Recognition of a strand and helix on a DUF6741 protein by a minibinder

A protein surface that sets a β-strand beside an arginine-rich helix poses a mixed chemical problem. A partner must accommodate backbone polar groups, nonpolar side chains and positive charge within a small area, and pay for the water it displaces from each. The target here, a DUF6741 domain-containing protein from Agaricomycetes incertae sedis, offers such a site to a 65-residue minibinder.

Target sequence: MTPYPSHYSAKRGRRASSVGPGLGLSGYAPDPYRRPGGITVKFRLKGGYRQGISLNEATDSIRLSRSVAYSLHDLAPDVRGRITLKVRWAGFRSLTYEIPVSTDYDGYVNLQSLARRVARAIVHFMSSNAIALSWDRVVLHRLEEITPGVWIPVLTTH

Starting binder: MNVYELLGMPEGQLPVMIAEDAFLVFKVKDGLITVSLVRGGKTKSKTAPIPKTREELVRLVNKVL

Modelled complex:
């Protein structure tokens, strides 16, 4: 069987430039410890063209694109099969969660289960800090690893 | 971080997901530990001195399960 060809996605082509003078004042600061060539766990609805799922979508029974893209080793879990999730939200002290990672019978990370567990941690964080946003208004885009087994959910609100 | 690392800190918090709808939350402050079961919007808590053994910690956890 031949290797699959690589190709570039044309999504987000050269449309209107919204890149203004970016200061470190946004809700997301650049993470200088992001590992080059490391894995970013991306969440997107199957058939969707935009990265990100709402917390409602993540806690529901949804189909995600690339649901078999990640092995258990990609997540660098501890010996109990758990990862650390560090929830950062501008204006609030960060909080670290311990979350189990499930695999399917082929050893791939069950991405739907991971998305649901991450979303429930974020919901707990919101409740603990009295953040009263509707779950539809909080969008989970991806997980970024800061050290092996320690992951940050990248969130936006609208 | 794990619970045992938390027990050695003067202050800290570690929520541990134990089920799809449940967290065990460990909070250390002022020489005390509070263990809380957070499930379905309800919270059951117990506070005690920092346990010195695994067995003491397990007994404390069992009081909120």
């Amino acid at each position: 069987m031949t290797p699959y060809p690589s190709h570039y996605s044309a999504k987000r082509g050269r449309r209107a430039s919204s890149v203004g003078p970016g200061l470190g004042l946004s809700g997301y600061a650049p993470d200088p410890y992001r590992r080059p060539g490391g894995i970013t766990v991306k969440f997107r609805l199957k058939g969707g063209y935009r990265q990100g799922i709402s917390l409602n979508e993540a806690t529901d029974s949804i189909r995600l694109s690339r649901s078999v893209a990640y092995s258990l080793h990609d997540l660098a879990p501890d010996v109990r099969g758990r990862i650390t999730l560090k929830v950062r939200w501008a204006g609030f002290r960060s909080l670290t969660y311990e979350i189990p990672v499930s695999t399917d019978y082929d050893g791939y990370v069950n991405l739907q289960s991971l998305a649901r567990r991450v979303a429930r941690a974020i919901v707990h964080f919101m409740s603990s800090n009295a953040i009263a946003l509707s779950w539809d208004r909080v969008v989970l885009h991806r997980l970024e690893e800061i050290t092996p087994g320690v992951w940050i959910p990248v969130l936006t609100t609208h | 971080m794990n619970v045992y690392e938390l027990l050695g800190m003067p202050e800290g918090q570690l929520p541990v997901m134990i089920a799809e709808d449940a967290f065990l939350v460990f909070k250390v402050k002022d020489g005390l530990i509070t263990v809380s079961l957070v499930r379905g919007g309800k919270t059951k808590s117990k506070t005690a001195p920092i346990p010195k053994t695994r067995e003491e910690l397990v007994r404390l956890v069992n009081k909120v399960l």

All structures and binding outcomes here come from computed predictions of the interface, not from measurement.

The target's strand runs from Leu95 to Pro100, and the helix presents Arg116, Arg117, Arg120, Ala121 and His124. The starting binder lays its first strand along the target's, with Glu20 in the following loop and Phe23 in its second strand facing the helix. Each design is made from, and compared with, the best so far, called the parent.

1. With Q13N, in the binder's first strand, predicted binding is much weaker. Gln13 rests against the target's Leu95, whereas the mutant cannot be placed on the target with confidence. Asparagine keeps the amide and is only one methylene shorter, and the contacts do not explain so large a loss. The starting design remains the parent.

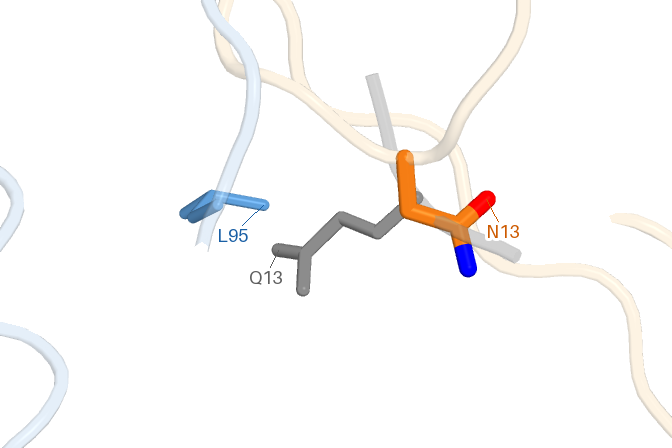
Q13N near the target's Leu95, overlaid on the earlier pose, with the old side chain gray, the new one orange and target residues blue. Only one of the repeated predictions is pictured each time, with dashes for its possible hydrogen bonds; the description keeps to bonds found in a majority of the models.

2. The loop mutation E20D improves predicted binding. Glu20 forms a salt bridge with the target's Arg117 and a backbone hydrogen bond to Arg120. Asp20 keeps both and also pairs with Arg116. The gain probably comes from placing one carboxylate where two arginines can share it. This design becomes the parent.

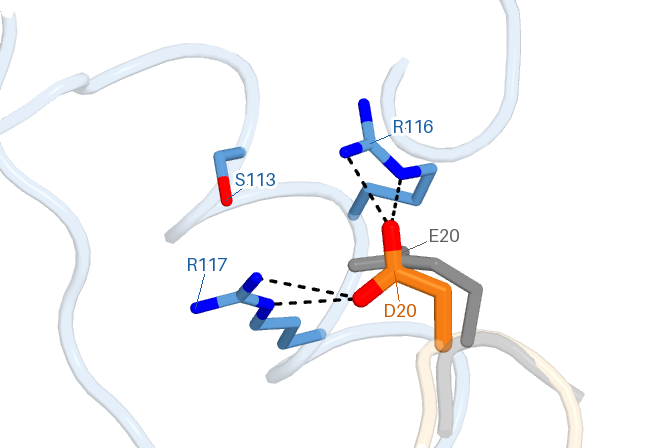
E20D with the target's Ser113, Arg116 and Arg117.

3. Predicted binding falls sharply with D20W, at the same loop position. Both salt bridges and the backbone hydrogen bond disappear, leaving the indole lying against the target's Arg120. An aromatic ring can stack on arginine, but here that seems a poor substitute for charge pairing. Asp20 stays.

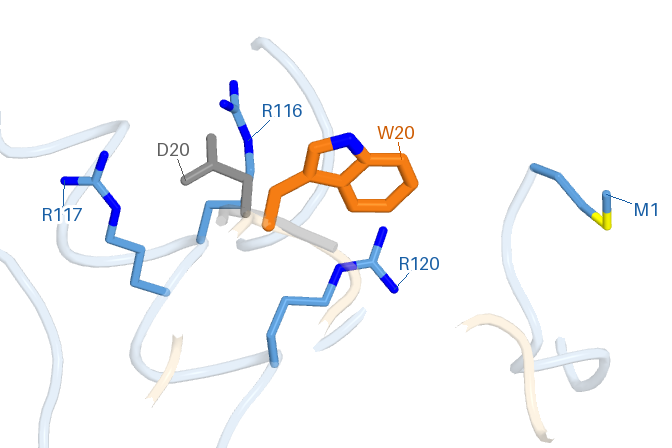
D20W among the target's Arg116, Arg117 and Arg120.

4. P15S, in the first strand, gives stronger predicted binding. Pro15 touches the target's Leu95, Thr96 and Tyr97 and makes a backbone hydrogen bond with Glu98. Ser15 keeps the Tyr97 contact and the Glu98 bond, and adds a backbone bond with Thr96. Proline has no amide hydrogen to donate, so replacing it plausibly lets the two strands pair more fully. The pose shifts, bringing the binder's Met1 and Leu14 against Thr96. Ser15 is carried forward.

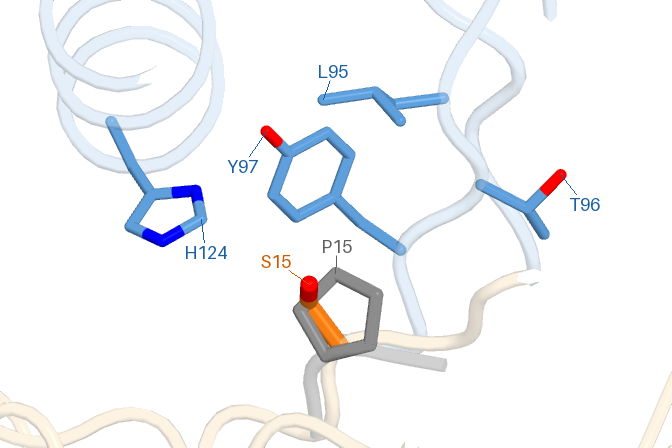
P15S beside the target's Leu95, Thr96, Tyr97 and His124.

5. Combining L14Y and M17I in the first strand with F23W in the second greatly reduces predicted binding. In the parent, Leu14 touches the target's Thr96, Met17 lies against Ile99, Pro100 and Arg117, and Phe23 meets Tyr97, Arg120, Ala121 and His124. No reliable complex is predicted for the mutant. Two larger rings and a β-branched side chain may disturb the fit, but their effects cannot be separated. None is kept.

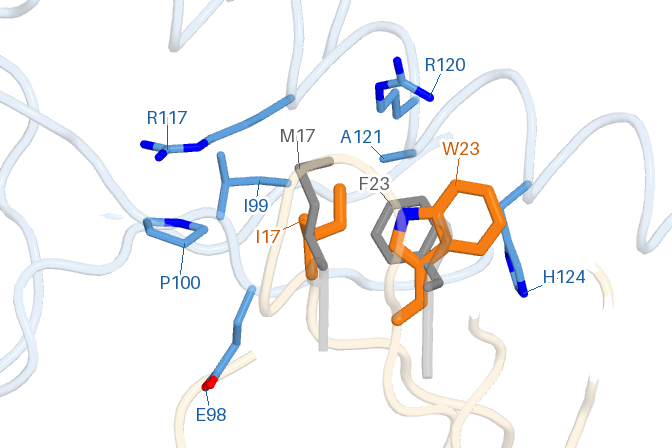
M17I and F23W with the target's Ile99, Pro100, Arg117, Arg120, Ala121 and His124.

6. N2D near the amino terminus, Q13F in the first strand and F23E in the second together make predicted binding much weaker. The binder adopts a different pose. Asp2 meets the target's Ile146, where Asn2 only grazes Glu98, and positions 13 and 23 lose steady contact altogether. Putting a charge in place of a well-packed ring is a plausible cause, though this design does not isolate it. The parent stands.

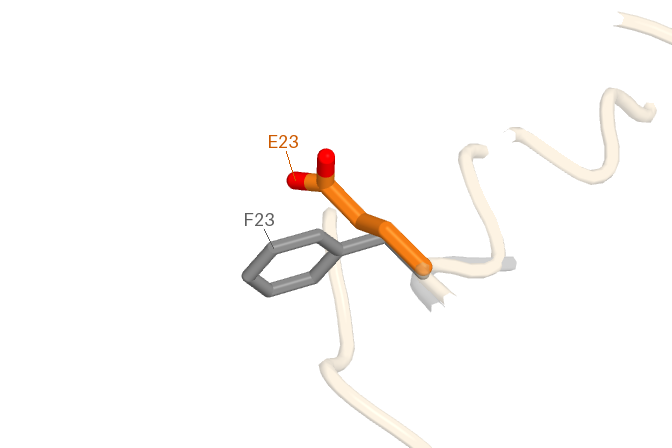
F23E, with the old binder overlaid on the new pose and no target residue near enough to draw.

7. M17L alone, in the first strand, reduces predicted binding greatly. Leucine keeps methionine's backbone bonds to the target's Arg82 and Glu98 and its contacts with Ile99, Pro100 and Arg117. The visible loss lies nearby, where the binder's Asp20 no longer pairs with Arg117. A branched side chain may settle against this surface less well than a flexible, unbranched one. Met17 is retained.

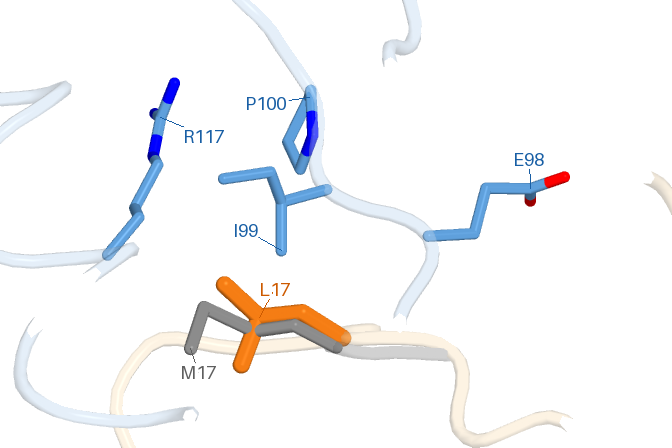
M17L with the target's Glu98, Ile99, Pro100 and Arg117, the old binder overlaid on the new pose.

8. For Q13Y, in the first strand, predicted binding is far weaker. Tyrosine lies against the target's Leu95 just as glutamine does, so the larger ring gains no new partner. The contacts leave the size of the penalty unexplained, and the mutation is dropped.

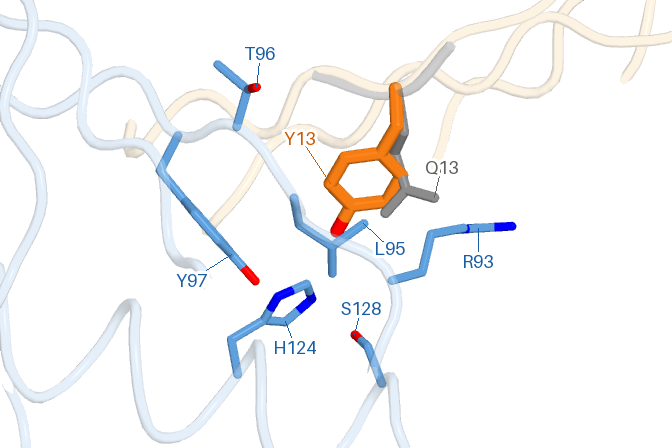
Q13Y near the target's Arg93, Leu95, Thr96, Tyr97 and His124.

9. Q13N in the first strand, D20E in the loop and V58E in the second helix together improve predicted binding. Asn13 keeps the contact with the target's Leu95 and adds hydrogen bonds to the backbone of Ser94 and Thr96. Glu20 pairs with both Arg116 and Arg117, whereas Asp20 in the current parent reaches only Arg117. Position 58 makes no steady contact before or after. The binder's Leu14 gains Tyr97, and its Met1 leaves Thr96.

No single mutation can take the credit. Still, the contrast with design 1 suggests that context matters: Asn13 may find the target's backbone only once Ser15 has adjusted the strand pairing. Likewise, engaging both arginines may count for more than which acid does it. All three mutations pass into the new parent.

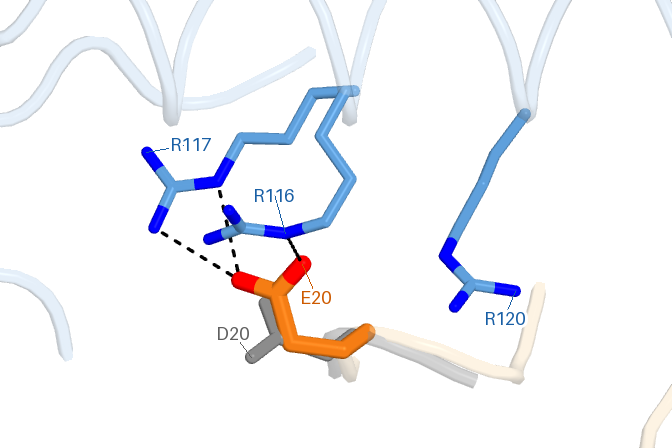
D20E facing the target's Arg116, Arg117 and Arg120.

10. Predicted binding is much reduced by E11Q in a loop, S15D in the first strand and F26M in the second. In the parent, Glu11 only brushes the target's Arg93 and Phe26 has no steady partner, while Ser15 is central to the strand pairing. The mutant has no dependable pose. A carboxylate could be costly beside the target's Tyr97, but either of the other mutations might contribute. All are discarded.

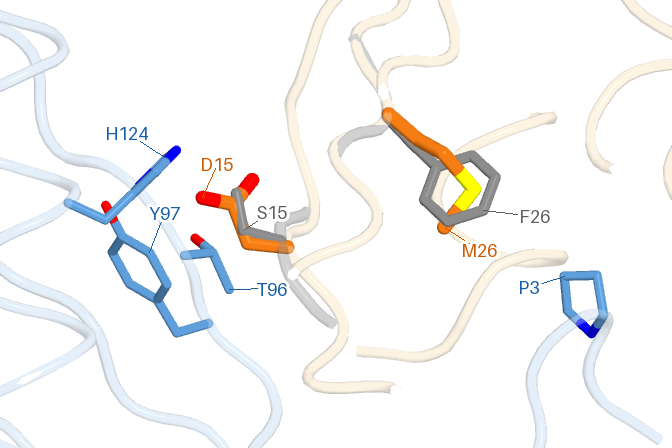
S15D and F26M overlaid on the earlier pose, with the target's Pro3, Thr96, Tyr97 and His124.

11. L14R, in the first strand, makes predicted binding much weaker. Leu14 touches the target's Thr96 and Tyr97, and arginine keeps only Thr96. The pose shifts: the binder's Asn13 loses its bond to Ser94 and its contact with Leu95, and its Met1 loses a backbone bond to Thr84. A long, charged side chain apparently unsettles this end of the paired strands. Leu14 stays.

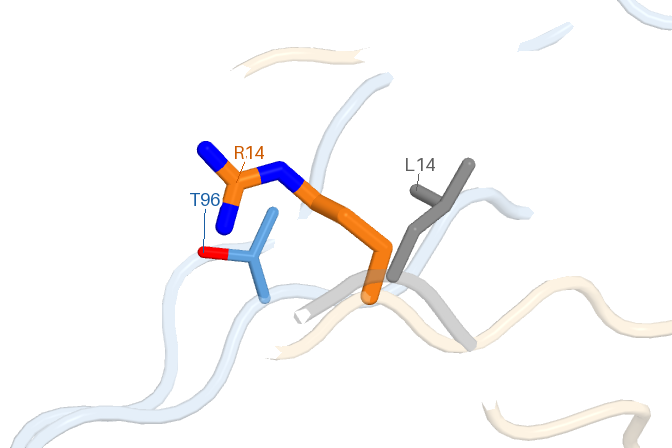
L14R beside the target's Thr96, with the old binder overlaid on the new pose.

12. When M17L is made in the present parent, predicted binding is reduced, though less severely than in design 7. Leucine again preserves the strand's bond with the target's Glu98 and the contacts with Ile99, Pro100 and Arg117. It even adds a backbone bond to Arg82, and the binder's Met1 regains Thr96. These contacts do not account for the decline, but two losses in different parents suggest that methionine's shape fits better. It is kept.

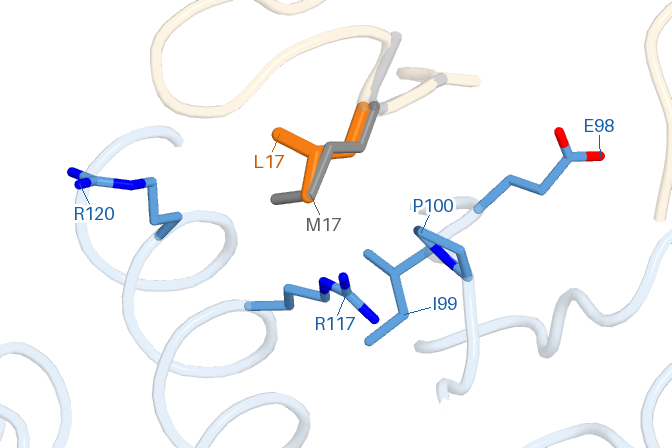
M17L with the target's Glu98, Ile99, Pro100, Arg117 and Arg120.

13. N13Q and S15N in the first strand, with V25I in the second, give weaker predicted binding. Gln13 lacks asparagine's bonds to the target's Ser94 and Thr96 and only skims that region. Asn15 preserves the strand pairing and adds a bond to the Thr96 backbone, while residue 25 grazes His124 in either form. The binder's Leu14 loses Tyr97 as its Met1 gains Thr96. The lost bonds at position 13 are a likely but unproven cause, and the parent is retained.

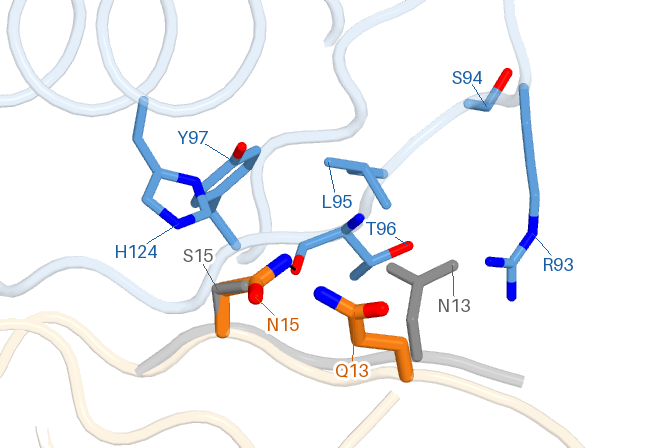
S15N and N13Q along the target's Arg93 to Tyr97, with His124.

14. With V61I, in the second helix, predicted binding is essentially unchanged. Neither side chain makes steady contact with the target, and the loss of the contact between the binder's Leu14 and the target's Tyr97 has little apparent cost. Val61 stays.

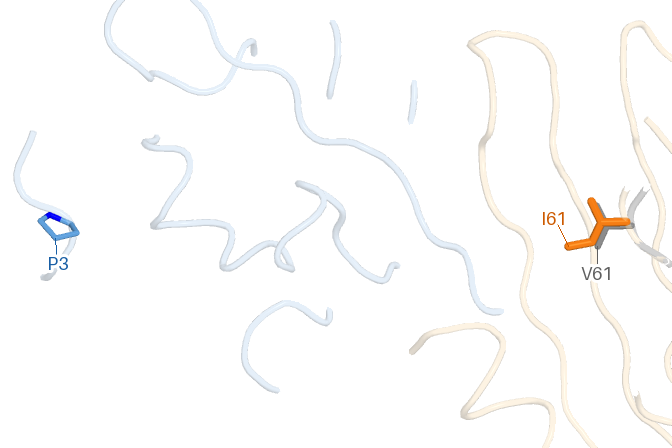
V61I with the target's Pro3.

15. E58R reverses a charge in the same helix and leaves predicted binding about the same. Neither residue has a steady partner on the target. This indifference suggests that the gain in design 9 owes little to the negative charge at position 58. The parent keeps Glu58.

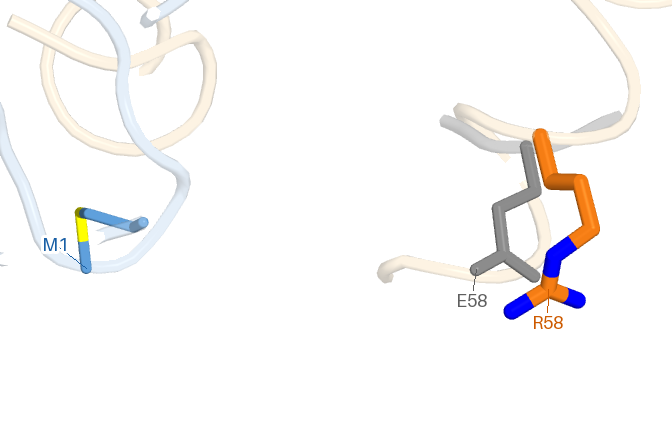
E58R with the target's Met1.

16. Predicted binding is weaker with V16A, in the first strand. Val16 sits against the target's Glu98, whereas alanine makes only glancing contact with Glu98 and Arg82, although the binder's Met1 gains Thr96. Valine covers more surface and favors strand geometry more than alanine does, and either property could explain the difference. Val16 is retained.

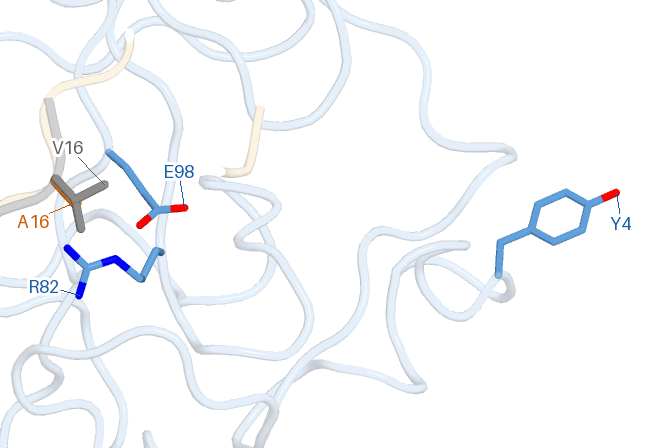
V16A with the target's Tyr4, Arg82 and Glu98.

17. F23V, in the second strand, greatly reduces predicted binding. The Phe23 ring spans the target's Tyr97, Arg120, Ala121 and His124, and with valine no convincing pose emerges. Since valine is also nonpolar and suits a strand, the ring's size and flat shape probably matter. The mutation is rejected.

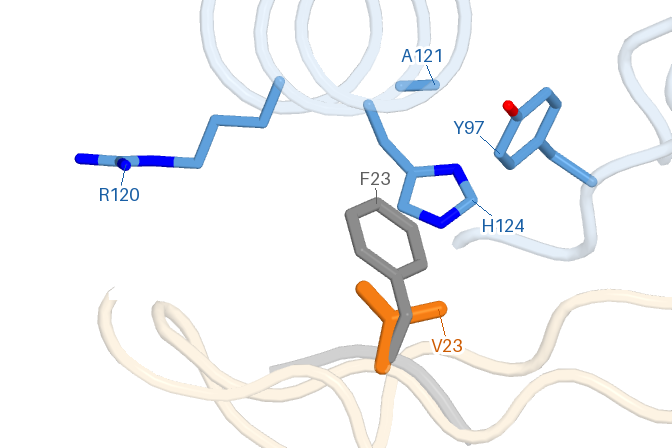
F23V overlaid on the earlier pose, with the target's Tyr97, Arg120, Ala121 and His124.

The best design overall is design 9, which has a confidently modelled interface and much stronger predicted binding than the start. It carries Q13N, P15S and V58E, with position 20 back at glutamate.

Final binder: MNVYELLGMPEGNLSVMIAEDAFLVFKVKDGLITVSLVRGGKTKSKTAPIPKTREELERLVNKVL

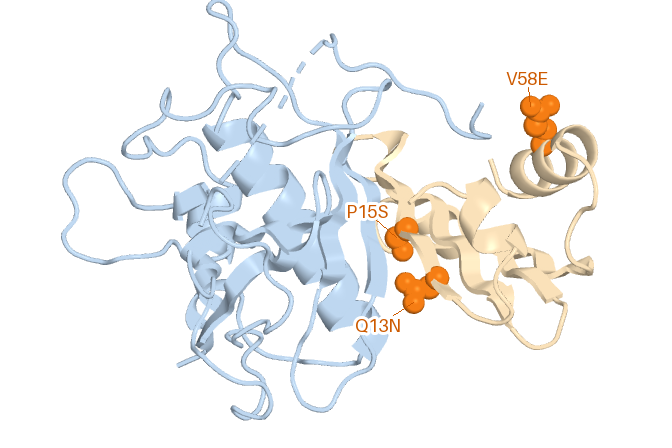
The whole final complex, with the target pale blue, the binder pale orange and the side chains that differ from the start as orange spheres.

For this target, the predictions favor a binder strand that pairs backbone to backbone with the target's Thr96 and Glu98. On the binder, position 15 does well with serine, which supplies the amide hydrogen that proline lacks. Position 13 can then use asparagine to reach the target's Ser94 and Thr96 backbone. Leu14, Val16 and the unbranched Met17 provide nonpolar cover along the strand. Against the helix, the predictions favor an acid at binder position 20, placed to pair with the target's Arg116 and Arg117, and phenylalanine at 23 to span Tyr97, Arg120, Ala121 and His124.

They disfavor aromatic residues at binder positions 13 and 20, arginine at 14, alanine at 16, leucine at 17 and valine at 23. The mutations at 58 and 61 that were tested alone make little difference. Because Asn13 appears in both a much weaker and a stronger prediction, each preference is best judged together with its neighbors.